The target was a chagasin domain-containing protein of the proteinase inhibitor I42 family, from Rhodocyclales.

Target sequence: MPHQRLASDIGQTCRIALPSYPGSGATWYVDSAHAPIRITLEETLPEAGRLRAGSQVFALIGDIAGDYELRFVLKRAWHKEIRNSRRIVLQVRQATLGGGGH

The starting binder was an antibody Fv: VH: QVQLLESGGKLVKPGGSLRLSCAASGFTFGQRSMIWIRQAPGKGLEWISYINFNGSSTIYADSLMGRFTISRDNAKNSLYLQMNSLRTEDTAVYYCARMEYVIVGDIVQGTKLGHWGQGTLVTVSS VL: DIVMTQSPLSLPVTPGEPASISCRSSQSLLHSNGNNLLEWYLQKPGQSPQLLIYLASNRDSGVPDRFSGSGSGTDFTLKISRVEAEDAGVYYCMQSFNEPYTFGGGTKVEIK

Predicted structure:
Amino acid sequence: MPHQRLASDIGQTCRIALPSYPGSGATWYVDSAHAPIRITLEETLPEAGRLRAGSQVFALIGDIAGDYELRFVLKRAWHKEIRNSRRIVLQVRQATLGGGGH
Amino acid sequence: QVQLLESGGKLVKPGGSLRLSCAASGFTFGQRSMIWIRQAPGKGLEWISYINFNGSSTIYADSLMGRFTISRDNAKNSLYLQMNSLRTEDTAVYYCARMEYVIVGDIVQGTKLGHWGQGTLVTVSS
Amino acid sequence: DIVMTQSPLSLPVTPGEPASISCRSSQSLLHSNGNNLLEWYLQKPGQSPQLLIYLASNRDSGVPDRFSGSGSGTDFTLKISRVEAEDAGVYYCMQSFNEPYTFGGGTKVEIK
Repeated sequence: MPHQRLASDIGQTCRIALPSYPGSGATWYVDSAHAPIRITLEETLPEAGRLRAGSQVFALIGDIAGDYELRFVLKRAWHKEIRNSRRIVLQVRQATLGGGGH
Repeated sequence: QVQLLESGGKLVKPGGSLRLSCAASGFTFGQRSMIWIRQAPGKGLEWISYINFNGSSTIYADSLMGRFTISRDNAKNSLYLQMNSLRTEDTAVYYCARMEYVIVGDIVQGTKLGHWGQGTLVTVSS
Repeated sequence: DIVMTQSPLSLPVTPGEPASISCRSSQSLLHSNGNNLLEWYLQKPGQSPQLLIYLASNRDSGVPDRFSGSGSGTDFTLKISRVEAEDAGVYYCMQSFNEPYTFGGGTKVEIK
């Protein structure tokens, strides 16, 4: 499973959508220390037929520059069995907006 | 059909309070993020507040100065805006809208506001 | 807050002729994912706003192909290739790059 790399500027919202199957009772959770990255579940989108999983949309916001490894696990809330996992590397960069068009 | 219907707009005095409602139908309300947007008469649009699917995360425009509270009742398919300490500059049509996420694979490319209610007029005047 | 500036403020247009509306942001709207987080909305007289364009250049479902959006970074344009009477109203750009989301001041398109 390749690492997914994302980048954002300090304070910029970066969003991911993780495929979910609400009928199974399993949902995605953050399984790692993630400070100083703020992680918010914003929405759960319904499944769209057999071939389209539902989605959990997470917002990721970093206030301190650096590279952060985040791990998400798919599991049922009261179960220890991990059904799937995703590793995401978020690069939070110093803002460069003042130089970006001038 | 996605439908959003605001209600509760009326004339109130400065310093007063008012709660607006937005009734949702045609989609699973408790799974979706919602926003409030307002428009003063003859003026442009102003985003004012956001709430996530379960109400655990809210964001407000700084211009509200803590006077408004967004909330939801997913059992009633309803979004609310509690407005306190109302001022004449709060006179506006208030819209609710559903936030939509543009997703390709596992990447959220952005958002859009594809569904708006019809609006409800709040007038703040002596 | 990101300031959104539209021009012109008012745009009288003869039916069948093209129209062009400019939107400029006080900072880049180019997200690290490669997309410009800029939208266009039309508010027809007496109606709520309706989405035309998202991600700077994508037409929403049901929007006629005479509408096109372009631009990147801080400069964006909405074009109407042949204006029709139903296109009258106020056009707003909006950024969804950072909260608070902010709108341009609007461009009133009037049919002559």

The site lay mostly on strands. Heavy-chain CDR-H1 and CDR-H2 met the target's Leu41 to Leu45, CDR-H3 reached across to Arg15 through Ala17, and the light chain sat near Ala7 and Gln12 through Cys14. Numbering is sequential along each chain. All structures and binding outcomes here were computed, not measured.

## Mutant 1: light-chain Q27M

Light-chain Gln27, in CDR-L1, had no steady target contact. Predicted binding by the Q27M variant resembled that of the running best, the starting design. Methionine found no partner either, and the swap was dropped.

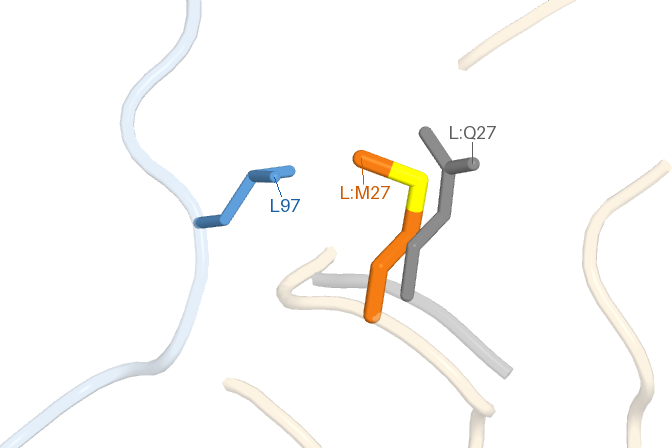
Light-chain Q27M near target Leu97, with the old side chain gray, the new one orange and the target blue. Dashes in these pictures mark polar contacts in a single prediction; only those that persist from model to model count as bonds in the text.

## Mutant 2: light-chain F97N

Light-chain Phe97, in CDR-L3, packed against target Gln12. When introduced, F97N had no clear effect on predicted binding. Asparagine still lay against Gln12 and added a hydrogen bond to it, suggesting that aromatic and polar partners served about equally. Phenylalanine stayed.

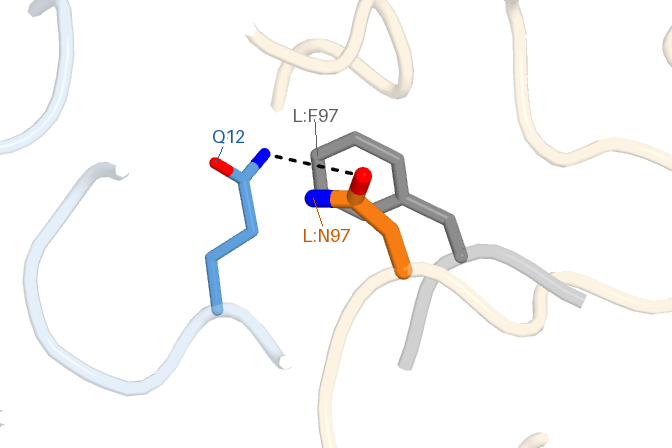
Light-chain F97N with target Gln12.

## Mutant 3: heavy-chain T58K

Heavy-chain Thr58, in CDR-H2, made no lasting contact with the target. Where T58K was made, computed affinity was preserved. Lysine also engaged nothing, and the swap was set aside.

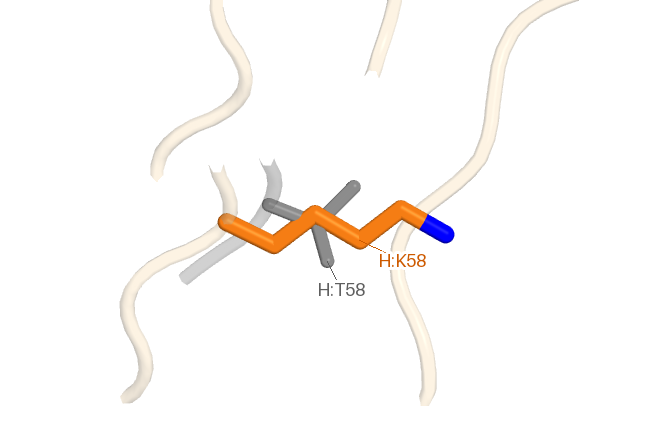
Heavy-chain T58K, with no target residue close enough to draw.

## Mutant 4: heavy-chain G105P

Heavy-chain Gly105, in CDR-H3, only grazed target Ala17. G105P was flagged by the prediction as probably indistinguishable from the running best. Proline made no steady contact. Elsewhere, light-chain Glu99 gained a hydrogen bond to target Thr13, while heavy-chain contacts with Thr44 lapsed. The loop apparently tolerated stiffening, but glycine stayed.

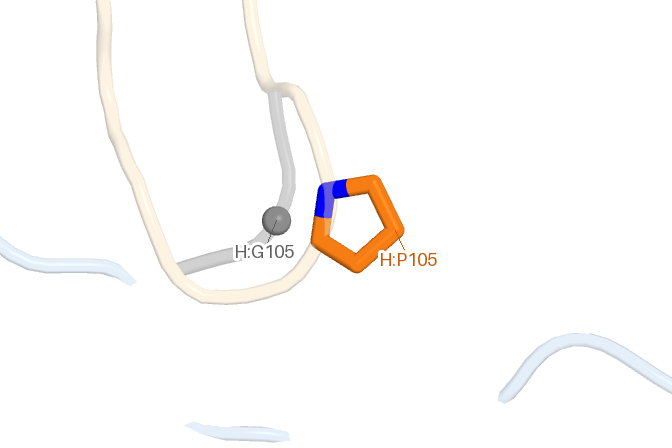
Heavy-chain G105P, with no target residue within drawing range.

## Mutant 5: heavy-chain N52L

Heavy-chain Asn52, in CDR-H2, hydrogen-bonded to the backbone of target Leu41 and rested against Glu42. Modelling suggested that N52L severely hindered recognition. The complex could not be placed reliably, so new contacts were unknown. Leucine's side chain cannot hydrogen-bond, which probably mattered here. It was rejected.

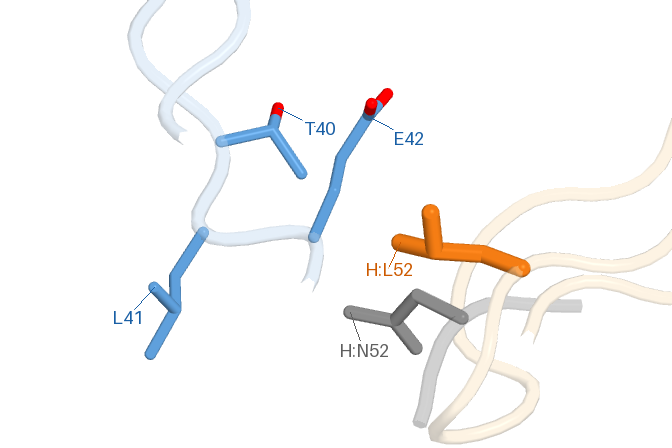
Heavy-chain N52L with target Thr40, Leu41 and Glu42.

## Mutant 6: heavy-chain Y101W

Heavy-chain Tyr101, in CDR-H3, packed against target Arg15, Glu42, Glu43 and Val57 and hydrogen-bonded to Glu42. Predicted binding by the Y101W variant trailed that of the running best. No trustworthy arrangement emerged. Tryptophan, bulkier and lacking the hydroxyl, may have fitted this niche poorly, and tyrosine stayed.

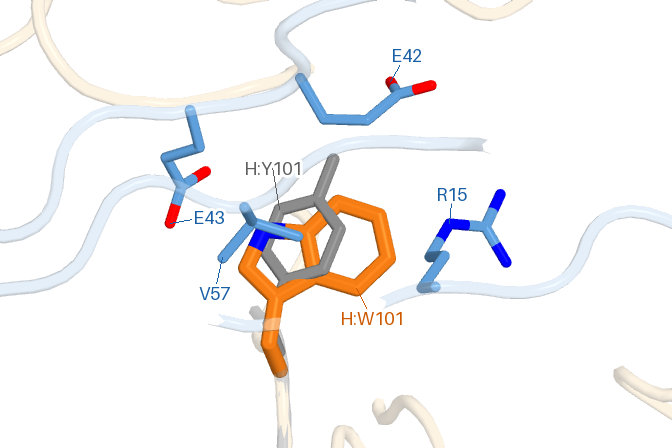
Heavy-chain Y101W with target Arg15, Glu42, Glu43 and Val57.

## Mutant 7: heavy-chain Y101S

This swap replaced the same tyrosine, lodged between the target's Arg15 and glutamate pair. When introduced, Y101S impaired predicted binding. Serine hydrogen-bonded to Glu43 but lost the ring's packing, and was discarded. With tryptophan also faring worse, the position seemed to need tyrosine's particular size and shape.

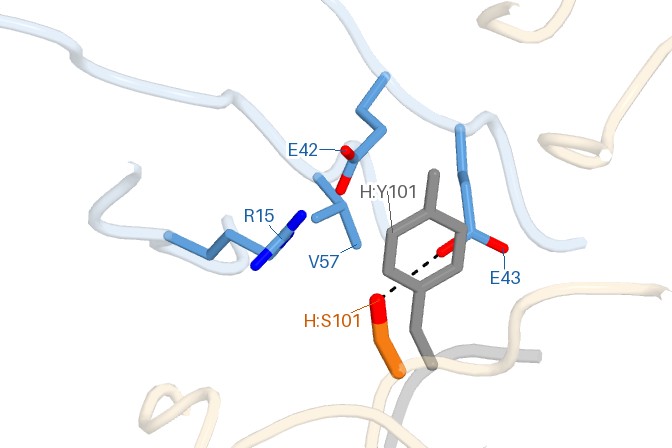
Heavy-chain Y101S with target Arg15, Glu42, Glu43 and Val57.

## Mutant 8: heavy-chain S33R

Heavy-chain Ser33, in CDR-H1, hydrogen-bonded to the backbone of target Glu42 and, through its own backbone, to Glu43. Where S33R was made, computed affinity slipped. Arginine formed salt bridges with both glutamates, but lost the bond to the Glu42 backbone and approached the positive Arg15. Those costs may have outweighed the charge pairing, and serine stayed.

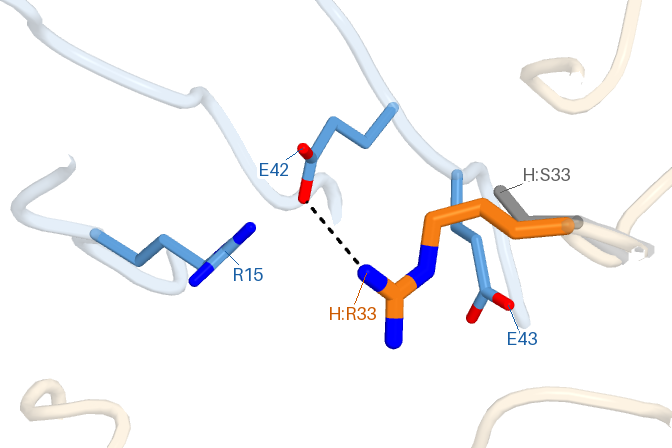
Heavy-chain S33R with target Arg15, Glu42 and Glu43.

## Mutant 9: heavy-chain S57R

Heavy-chain Ser57, in CDR-H2, just brushed target Thr40. S57R was flagged as probably tighter in the prediction. Arginine lay across Thr40 and Ile61, hydrogen-bonded to Thr13 and formed a salt bridge with Glu42. It too approached Arg15, but its reach likely added contacts without sacrificing an existing bond. This became the running best.

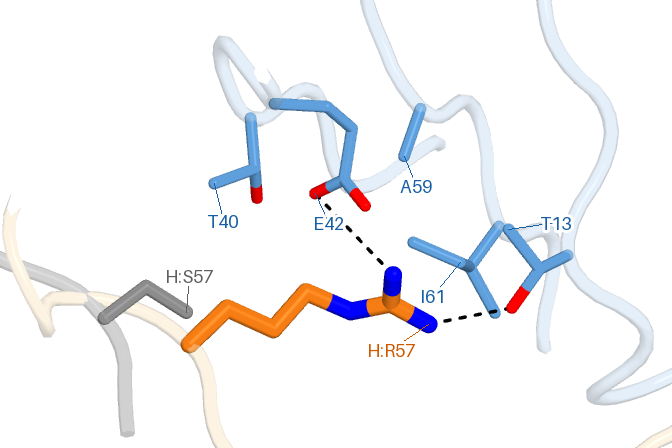
Heavy-chain S57R with target Thr13, Thr40, Glu42, Ala59 and Ile61.

## Mutant 10: light-chain S32Y

Light-chain Ser32, in CDR-L1, touched target Ala7 and hydrogen-bonded to its backbone. Modelling suggested that S32Y left recognition essentially unchanged. Tyrosine packed against Ala7, Ser8 and Arg93 and hydrogen-bonded to Asp9, perhaps only making up for the lost backbone bond. It was not kept.

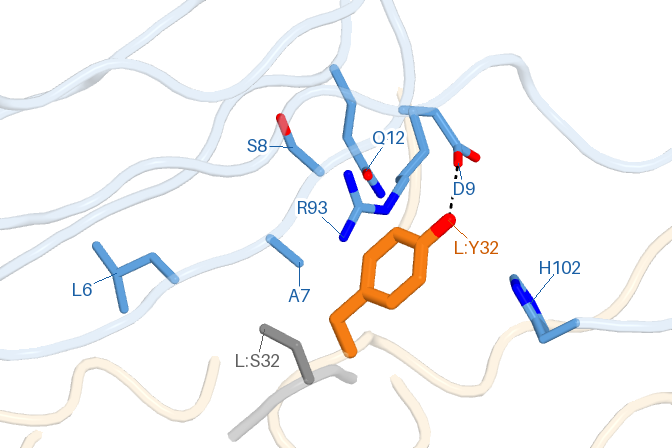
Light-chain S32Y with nearby target residues including Ala7, Ser8, Asp9 and Arg93.

## Mutant 11: light-chain H31F

In the running best, light-chain His31 of CDR-L1 only skimmed target Leu6 and Cys14. Predicted binding by the H31F variant surpassed that of the running best. Phenylalanine settled against Gln12 and Cys14, where a nonpolar ring probably packed better than histidine. Although heavy-chain Asp106 lost a backbone bond to Ala17, H31F was carried forward with S57R.

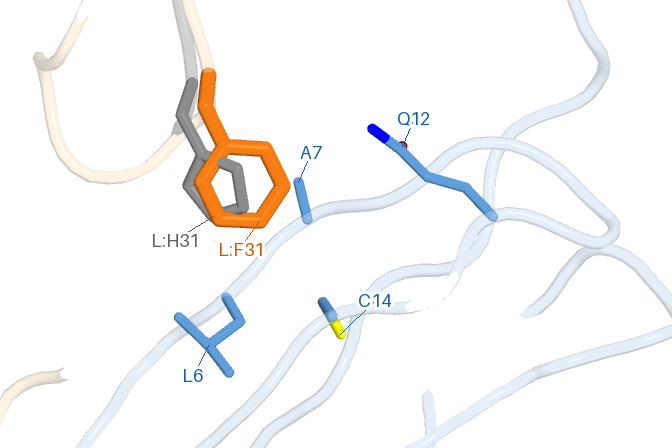
Light-chain H31F with target Leu6, Ala7, Gln12 and Cys14.

## Mutant 12: heavy-chain Q31N

Heavy-chain Gln31, in CDR-H1, now made only glancing contact with target Glu43 and Thr44. When introduced, Q31N had no evident effect on predicted binding. The shorter amide packed against Thr44, apparently too small a difference to matter. Glutamine stayed.

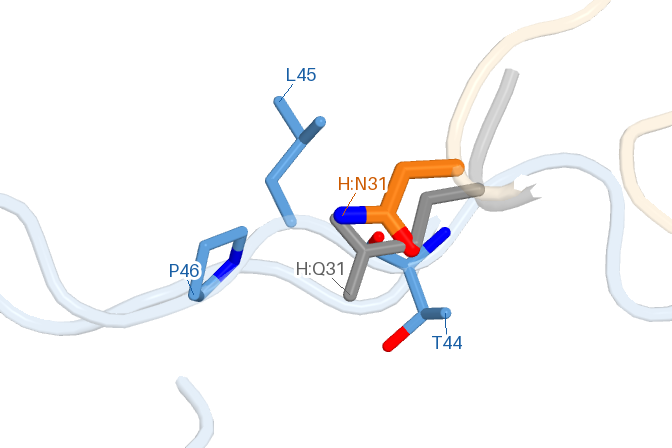
Heavy-chain Q31N with target Thr44, Leu45 and Pro46.

## Mutant 13: light-chain S32Y

Light-chain Ser32, now beside Phe31, still touched target Ala7 and bonded to its backbone. Where S32Y was made in this background, computed affinity was preserved. Tyrosine this time lay against Leu6, Ala7 and Cys14. Broader packing again seemed merely to replace the hydrogen bond, and serine stayed.

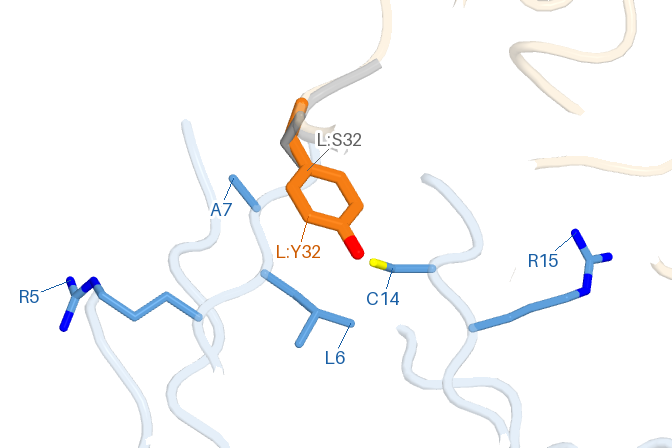
Light-chain S32Y with target Arg5, Leu6, Ala7, Cys14 and Arg15.

## Mutant 14: heavy-chain D106V

Heavy-chain Asp106, in CDR-H3, formed a salt bridge with target Arg86 and a hydrogen bond from its backbone to Gln4. D106V was flagged as probably level with the running best in predicted binding. Valine lost both and packed against Pro19, so the salt bridge appeared replaceable. The swap was not adopted.

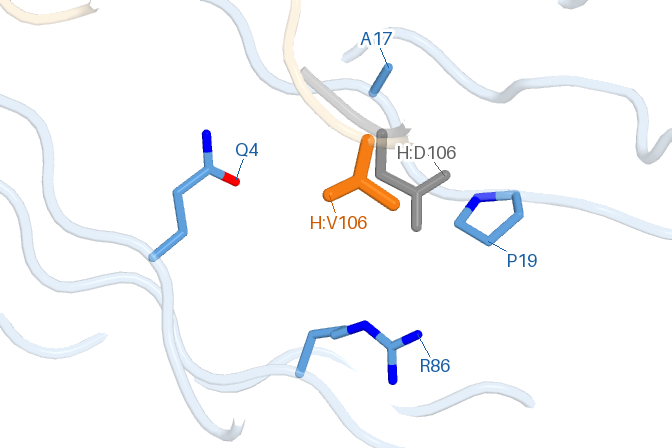
Heavy-chain D106V with target Gln4, Ala17, Pro19 and Arg86.

## Mutant 15: heavy-chain N52D

Heavy-chain Asn52 still bonded to the target's Leu41 backbone and lay against Glu42. Modelling suggested that N52D greatly hindered recognition. Aspartate kept the packing but lost the bond, and placed a negative charge beside Glu42. Neither aspartate nor leucine offers a side-chain hydrogen-bond donor, the likeliest shared explanation. Asparagine stayed.

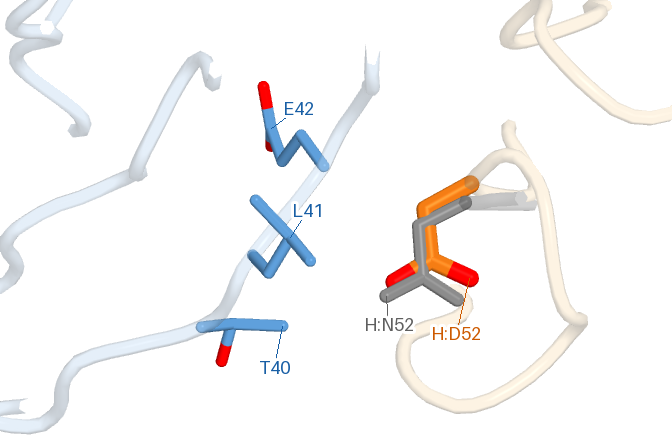
Heavy-chain N52D with target Thr40, Leu41 and Glu42.

## Mutant 16: heavy-chain F53L

Heavy-chain Phe53, in CDR-H2, covered target Leu41, Glu42 and Glu43 and shared a backbone hydrogen bond with Glu42. Predicted binding by the F53L variant exceeded that of the running best. Leucine covered the same residues without that bond. Meanwhile, heavy-chain Tyr101 regained its hydrogen bond to Glu42, and Arg57 shifted from target Arg15 toward Arg38. The smaller side chain may have let the loop settle, though the contacts did not clearly explain the gain. The swap was kept.

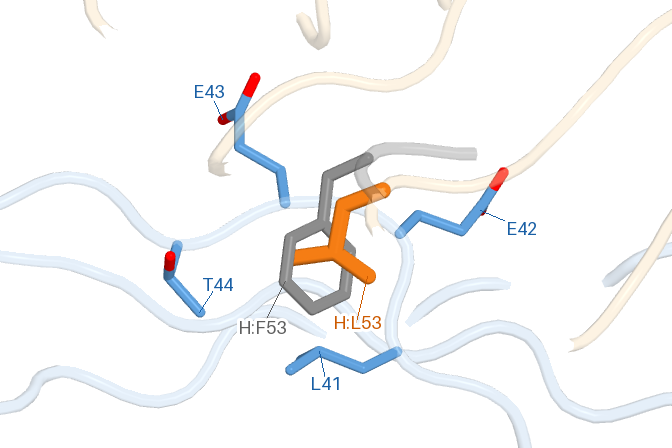
Heavy-chain F53L with target Leu41, Glu42, Glu43 and Thr44.

## The final design and the target's preferences

The overall best combined heavy-chain S57R+F53L with light-chain H31F. It was predicted to bind far better than the start, with a confidently modelled interface.

Final sequence: VH: QVQLLESGGKLVKPGGSLRLSCAASGFTFGQRSMIWIRQAPGKGLEWISYINLNGSRTIYADSLMGRFTISRDNAKNSLYLQMNSLRTEDTAVYYCARMEYVIVGDIVQGTKLGHWGQGTLVTVSS VL: DIVMTQSPLSLPVTPGEPASISCRSSQSLLFSNGNNLLEWYLQKPGQSPQLLIYLASNRDSGVPDRFSGSGSGTDFTLKISRVEAEDAGVYYCMQSFNEPYTFGGGTKVEIK

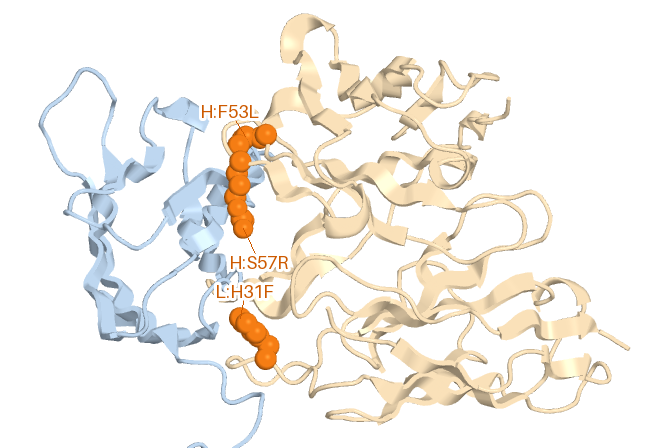
The final complex, with the target pale blue, the binder pale orange and the changed side chains as orange spheres.

The predictions favored a close polar fit along the target's Leu41 to Glu43. Heavy-chain Asn52 and the small Ser33 bonded to that backbone, Tyr50 bonded to Glu42, and Arg32 paired with Glu43. Heavy-chain Tyr101 spanned the gap to Arg15, while Ile103 and Val108 covered Ala17. Of these, only positions 33, 52 and 101 were tested.

Around that core, the predictions favored a long arginine at heavy-chain 57 reaching Thr13, Thr40 and Ile61, although its Glu42 salt bridge was absent from the final model. They also favored leucine over phenylalanine at heavy-chain 53, and a nonpolar ring at light-chain 31 against Gln12 and Cys14. Swaps at heavy-chain 31, 58, 105 and 106 and light-chain 27, 32 and 97 made little predicted difference. The changes to avoid, by these predictions, were removing the hydrogen-bond donor at heavy-chain 52, enlarging or shrinking Tyr101, and putting arginine at heavy-chain 33.